Side-chain replacements in a minibinder against a phosphodiester glycosidase domain-containing protein

The target is a phosphodiester glycosidase domain-containing protein from a Rhodothermaceae bacterium.

Target sequence: MRCRSSWICFFILAASLLTGCSSLRQAIQNRPCALDPLQPYDTVHINPALHNITMHWKNPETDEPFKTITNLVGWLENTGHSIVAVTNGGIFEPGLVPTGLYVENGHEKQPLNLDDGYGNFYLKPNGVFFVRGDHFGIEEATHFGEGVTEVDFALQSGPLILQDNQIHPAFTPGSKNCRLRSGIGVSPNGHAILAISNGAVNFMDFATWFRDTAGMADALYLDGAISTLHTREHPSISDEVYAGFLAVTRRKE

Starting binder sequence: MEIKIKGYKAAKIKTKNIELPFEVDDKIFISLIGKIDDYLQFAVIFKDIDGHWEDSQYLFKKEELEI

The two are predicted to dock like this:
Amino acid sequence: MRCRSSWICFFILAASLLTGCSSLRQAIQNRPCALDPLQPYDTVHINPALHNITMHWKNPETDEPFKTITNLVGWLENTGHSIVAVTNGGIFEPGLVPTGLYVENGHEKQPLNLDDGYGNFYLKPNGVFFVRGDHFGIEEATHFGEGVTEVDFALQSGPLILQDNQIHPAFTPGSKNCRLRSGIGVSPNGHAILAISNGAVNFMDFATWFRDTAGMADALYLDGAISTLHTREHPSISDEVYAGFLAVTRRKE
Amino acid sequence: MEIKIKGYKAAKIKTKNIELPFEVDDKIFISLIGKIDDYLQFAVIFKDIDGHWEDSQYLFKKEELEI
Repeated sequence: MRCRSSWICFFILAASLLTGCSSLRQAIQNRPCALDPLQPYDTVHINPALHNITMHWKNPETDEPFKTITNLVGWLENTGHSIVAVTNGGIFEPGLVPTGLYVENGHEKQPLNLDDGYGNFYLKPNGVFFVRGDHFGIEEATHFGEGVTEVDFALQSGPLILQDNQIHPAFTPGSKNCRLRSGIGVSPNGHAILAISNGAVNFMDFATWFRDTAGMADALYLDGAISTLHTREHPSISDEVYAGFLAVTRRKE
Repeated sequence: MEIKIKGYKAAKIKTKNIELPFEVDDKIFISLIGKIDDYLQFAVIFKDIDGHWEDSQYLFKKEELEI
């Protein structure tokens, strides 16, 4: 078979119908700089009045990493959550450890990382997405905690693609560095949006979409090639391994 | 000057895979994350075409890399 999986054509045409072909995801990521013209992004809109955002790394019952989106989805369903969406979390180190700040249920499990290094996380400025009650926010990492010192959940990732409507200074207009990309944005009215591209996009165009189309004031890069988004309408079947995840669940009335 | 990245090993691309953004003899840094069928999931650090360090994850067959 020329495709490494019989599912590659379905993933290209209808992402929700594609099954566990990791090679198909890579093929989409390496296409020319082009987005699906009908649906350039898959998005999840998050209203803090209706939804919670939580973060997950290890199963609290076993103290073992969930590793896969399927394991986490199963645990969330078995523990009574009404899932809206699940996506991979921020950038992580070898050994399935978050690269920067990670706070879960009010407990800091990894410290804020202001070091220099190699990779997207270190393309400064980087940032922190946080949840405090029904408030969602994104702050530049060196200023994190200046107005918010206790949070329920937080993760540090990078680059900080959009801050107060300003696009990251390192992004090159017209760049050919196009990838499948995922990120989270926060609007001026406190809503959030998860987005994963349907095709390959550069950082400048990704940030511009968050600002000008999605109406976000701030946005934080989550991941690229291995990004996955699980919804009830389009379940993820990825068997790739991740350190952390973001979950969007319905608030109970 | 030789770069060392904590938790990563230097590797070289041995075989061109059109699905990946690498060329034969490119030097990259890898760390094993997992396995999916016949593929190894690596965290990869490399210099992108804009001159920035990129970290991403890619699936390789073992024979595509020289470690």

All structures and changes in binding described here are computed predictions, and none has been checked by measurement.

The first round replaces W with L at position 53, in the binder's fourth strand. With this replacement in place, predicted binding is far weaker than for the reference, meaning the best design so far, here the starting one. W53 rests against target Y118, whereas the variant cannot be placed on the target with confidence. Leucine may be a poor substitute for the broad aromatic face that meets the tyrosine, and W53 stays.

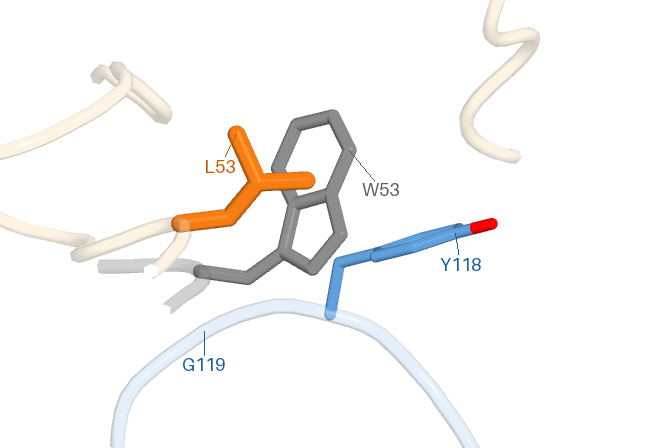
W to L at position 53, with the old side chain in gray, the new one in orange, and target Y118 and G119 in blue. These views use one predicted model apiece and draw its polar contacts as dashes; the text counts only contacts that most of the models share.

For S to V at position 56, also in the fourth strand, the prediction is better binding. Serine only grazes target A225, while valine lies against target R179, and binder Q41 gains contact with target I226. Some packing is lost at binder P21, D55 and L59, but a branched nonpolar group against the arginine plausibly outweighs this. The variant becomes the reference.

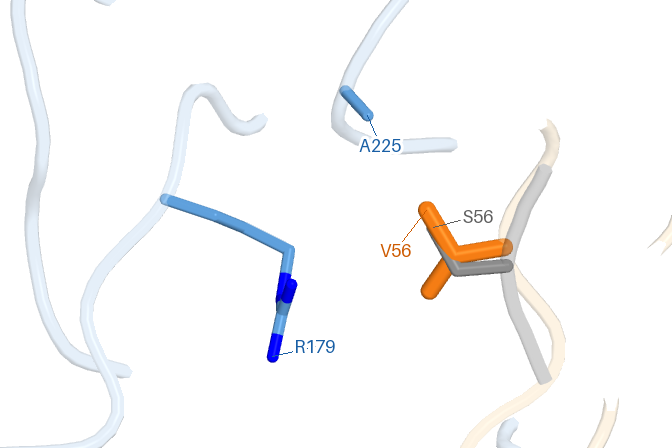
S to V at position 56, with target R179 and A225.

Replacing A with K at position 43, in the third strand, produces tighter predicted binding than the reference. Alanine has no lasting contact with the target, whereas lysine forms a hydrogen bond to the backbone of target F92. The likely benefit is reach, since the long side chain carries a donor to an acceptor that alanine cannot use. K43 is carried forward with V56.

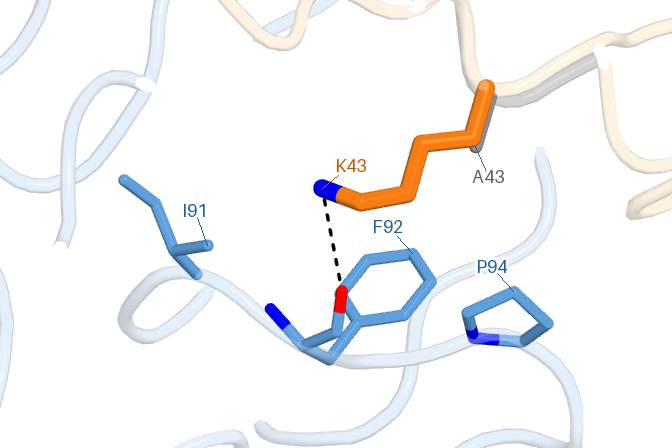
A to K at position 43, with target I91, F92 and P94.

The variant combining E to V at loop position 19 with W to A at position 53 is expected to lose affinity. V19 still touches target A27 but lacks the backbone hydrogen bond to target N30. A53 keeps contact with target Y118 and adds a main-chain hydrogen bond to target G119, while binder I3 loses its contact with that tyrosine. Either replacement could be responsible, and neither is kept. Since this variant still docks with alanine, size alone probably does not explain the earlier leucine result.

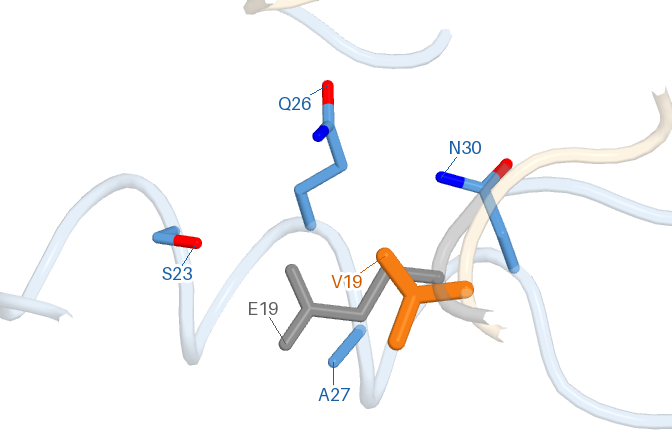
E to V at position 19, with target S23, Q26, A27 and N30.

With I to L at position 36, in the second strand, predicted binding is about the same as for the reference. Both isomers sit against target D239 and E240, suggesting that the position of the branch matters little here. A new contact between binder Y58 and target Q29 brings no evident advantage, and I36 remains.

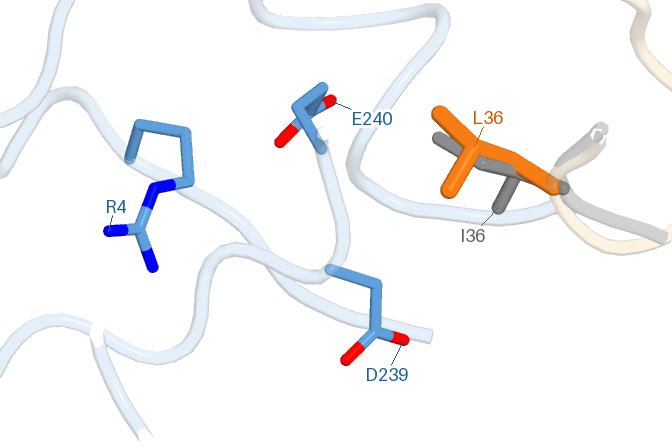
I to L at position 36, with target R4, D239 and E240.

For L to K at position 59, in the fourth strand, the computed verdict is worse. Leucine lies against target S22 and Q26 and makes a backbone hydrogen bond to the latter. Lysine gives these up and merely brushes target E240. Although binder Q41 gains a hydrogen bond to that glutamate, the exchange apparently fails to repay the lost packing, so L59 stays.

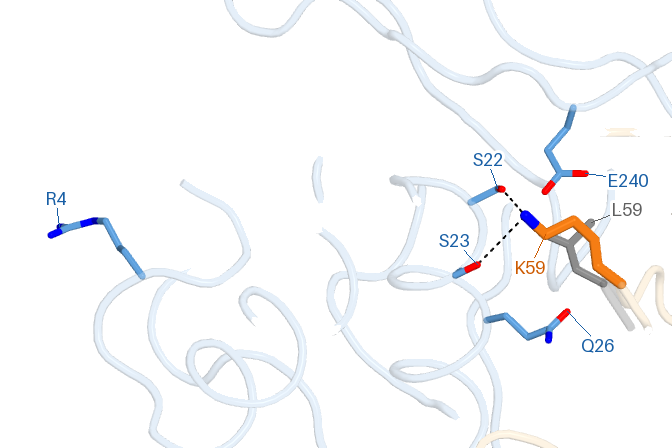
L to K at position 59, with target S22, Q26 and E240.

Together, I to V at loop position 5 and E to K at position 54, in the fourth strand, produce far looser predicted binding. In the reference, I5 touches target Y118, while E54 contacts target N120, hydrogen-bonds to target N177 and forms a salt bridge with target R179. The variant has no reliable docked arrangement. A positive charge facing the arginine is a likely cause, although the effect of V5 cannot be separated out. Both replacements are dropped.

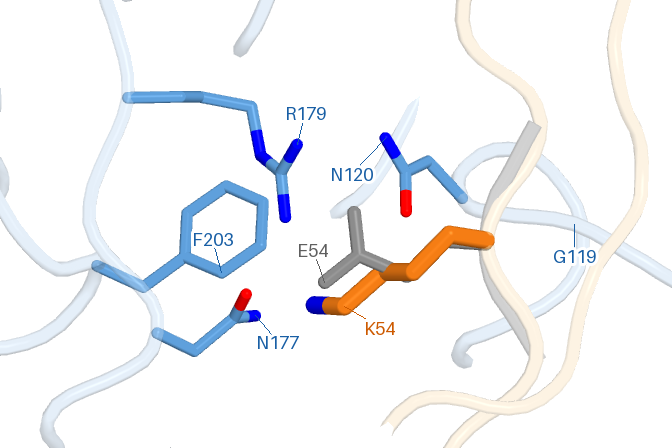
E to K at position 54, with the variant laid onto the earlier design's pose beside target N120, N177 and R179.

The variant with S to Q at position 31, in the second strand, is predicted to keep the affinity of the reference. Either side chain meets target P94. Changes elsewhere appear to cancel: binder K43 gains a salt bridge with target E93, for example, while binder I3, Y8 and L20 lose packing contacts. The reference retains S31.

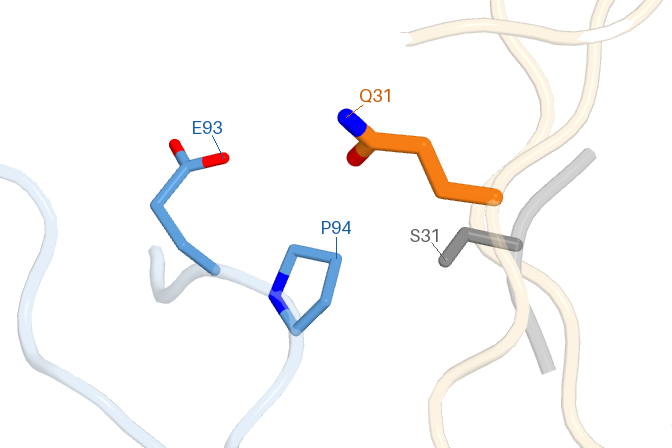
S to Q at position 31, with target E93 and P94.

With D to A at loop position 50, modelled binding is far weaker than for the reference. Aspartate hydrogen-bonds to target S175, which alanine's methyl group cannot do, and only a glancing contact with target N177 results. Binder H52, E54 and V56 also lose contacts, suggesting that this loop bond helps seat the adjoining fourth strand. D50 stays.

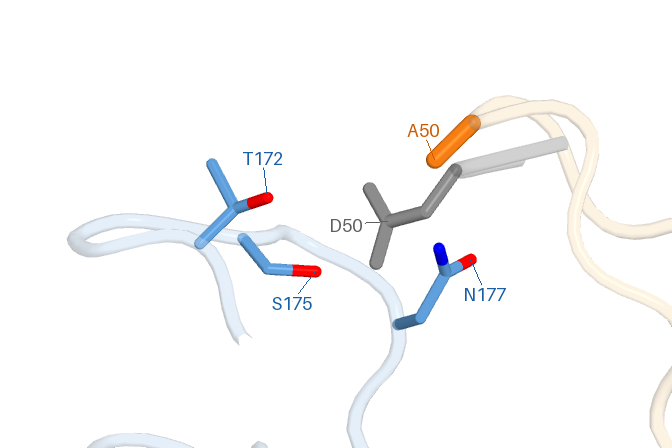
D to A at position 50, with target T172, S175 and N177.

For I to V at position 28 combined with E to D at position 54, the prediction is better binding. Position 28, in the second strand, has no persistent target contact in either form. D54 preserves the hydrogen bond to target N177 and the salt bridge with target R179, and now hydrogen-bonds to target N120, although binder Y58 loses its bond to the arginine. The shorter acid may fit this polar site more closely, but an indirect contribution from V28 remains possible. Both replacements enter the reference.

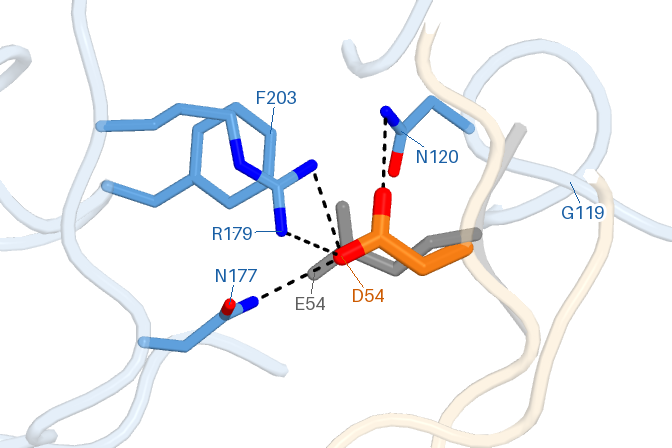
E to D at position 54, with target N120, N177 and R179.

Replacing I with W at position 45, in the third strand, produces roughly equivalent predicted binding. Tryptophan lies against target Y118, as isoleucine does, and adds a hydrogen bond to its backbone. The binder shifts, however, so that its V56 leaves target R179 and A225 and its Y8 leaves target P94. Gains and losses seem to balance, and I45 is retained.

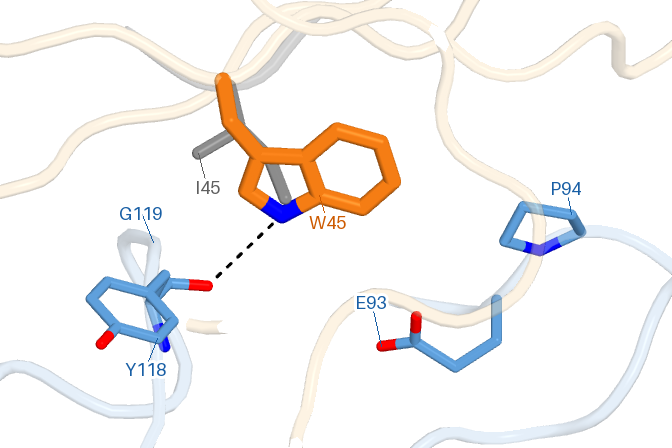
I to W at position 45, with target E93, P94, Y118 and G119.

The variant with L to D at position 59 is expected to lose affinity. Aspartate forms salt bridges with target R4 and R25 and a hydrogen bond to target S22. It keeps the backbone bond to target Q26 but not the packing there, and binder I33 and I36 lose contacts with target F92, V241 and D239. Since both charges fare worse at this position, leucine's nonpolar contact seems more valuable than new ion pairs. L59 again stays.

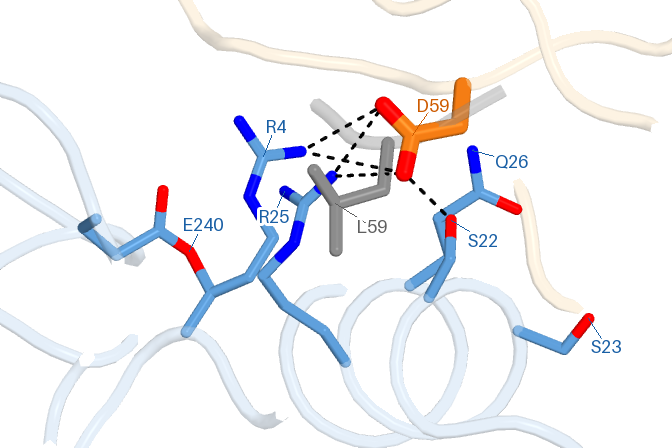
L to D at position 59, with target R4, S22, R25 and Q26.

With E to Y at position 19, computed binding is about the same as for the reference. Tyrosine keeps the contact with target A27 and reaches target R31, but the backbone hydrogen bond to target N30 disappears. Binder Y39 gains a hydrogen bond to target S23. The acid at position 19 thus looks dispensable, though the replacement is not carried forward.

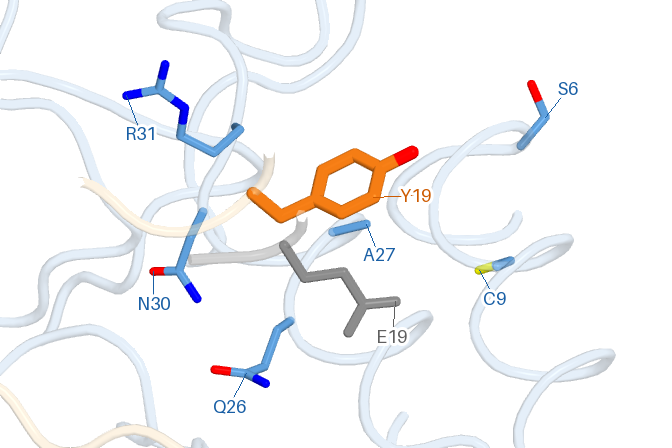
E to Y at position 19, with target A27, N30 and R31.

For I to M at loop position 18 together with I to Q at position 45, the predicted outcome is far worse. M18 loses the backbone hydrogen bond that I18 makes to target N30. Q45 touches target Y118 and bonds to its backbone, but the binder shifts, drawing its I3 off that tyrosine and its Y8 off target P94. Tryptophan at position 45 makes similar contacts without a net penalty, which casts suspicion on M18 but does not clear glutamine. Neither replacement is kept.

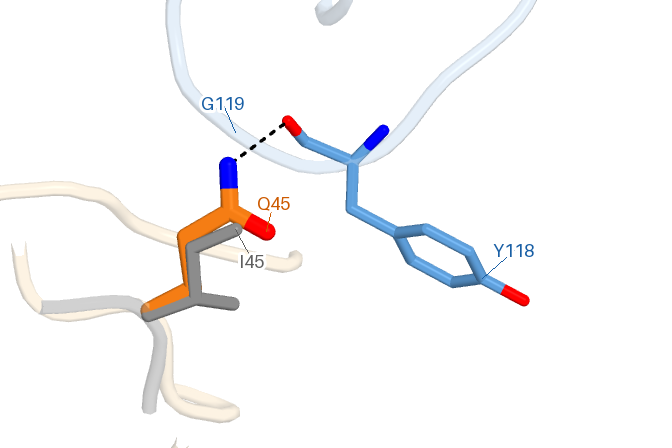
I to Q at position 45, with the old binder laid onto the new pose beside target Y118 and G119.

Replacing Q with E at position 57, in the fourth strand, produces looser predicted binding than the reference. Glutamine fits against target F92 and I226. Glutamate keeps only the latter contact and brings a negative charge close to target D223. Because the two side chains are nearly the same shape, repulsion is the probable explanation, and Q57 remains.

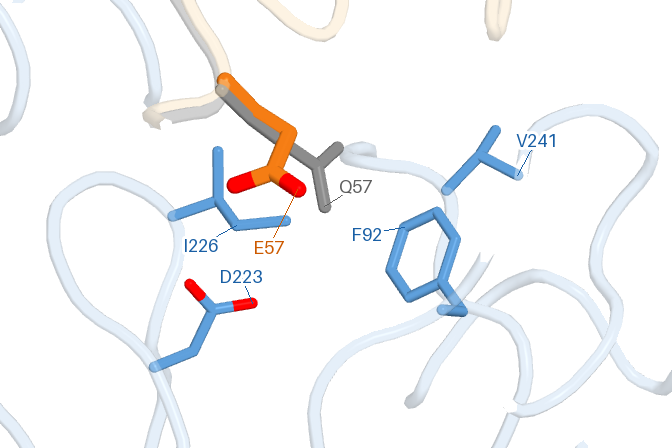
Q to E at position 57, with target F92, D223 and I226.

The variant with D to Y at position 55, in the same strand, is predicted to suffer a large loss of affinity. Aspartate touches target G119 and is tied to target N120 by hydrogen bonds involving each partner's backbone. Tyrosine spreads over target I91, G119, N120 and D223, and the residue bonds instead to target R179 and D223, while binder V56 loses target A225. The broader contact apparently cannot replace the original hydrogen bonding, so D55 stays.

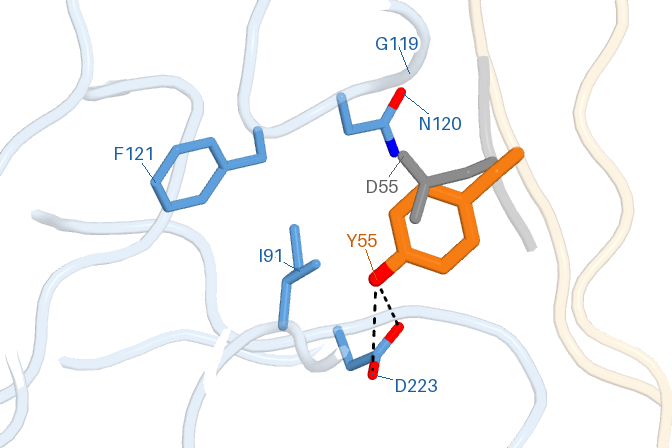
D to Y at position 55, with target I91, G119, N120 and D223.

The best design overall carries I to V at position 28, A to K at position 43, E to D at position 54 and S to V at position 56. It is predicted to bind far better than the starting design, and its interface is modelled with confidence.

Final binder sequence: MEIKIKGYKAAKIKTKNIELPFEVDDKVFISLIGKIDDYLQFKVIFKDIDGHWDDVQYLFKKEELEI

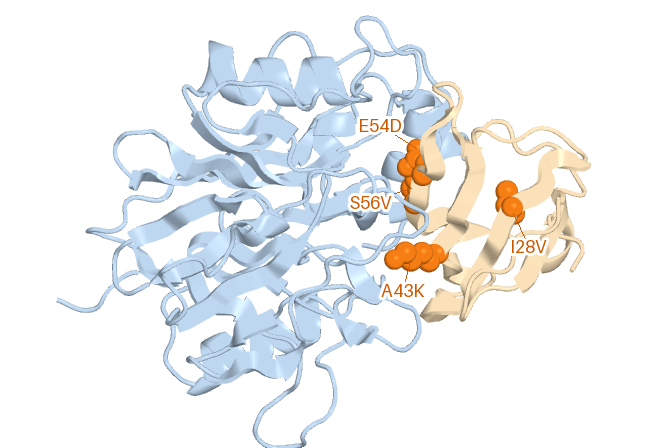
The whole final complex, with the target in pale blue, the binder in pale orange, and side chains that differ from the start as orange spheres.

Against this target, the predictions favor an interface centred on the binder's fourth strand and the loop before it. They favor aspartate at position 50 for target S175, tryptophan at 53 against target Y118, and aspartate at 55 for target N120. Position 54 suits an acid facing target N177 and R179, with aspartate preferred when accompanied by V28. A small nonpolar side chain at 56 suits target R179 and A225, a neutral amide at 57 suits target F92 and I226, and leucine at 59 suits target Q26. In the third strand, a long donor at 43 reaches the backbone of target F92.

Binder positions 19, 31, 36 and 45 each tolerate a replacement without predicted gain. The changes to avoid are smaller aliphatic residues at 53, loss of the hydrogen-bonding group at 50, a bulky aromatic at 55, an acid at 57 near target D223, either charge at 59, the pairing of M18 with Q45, and probably a positive charge at 54. Added contacts offer no assurance of better predicted binding when they displace those that already seat the binder.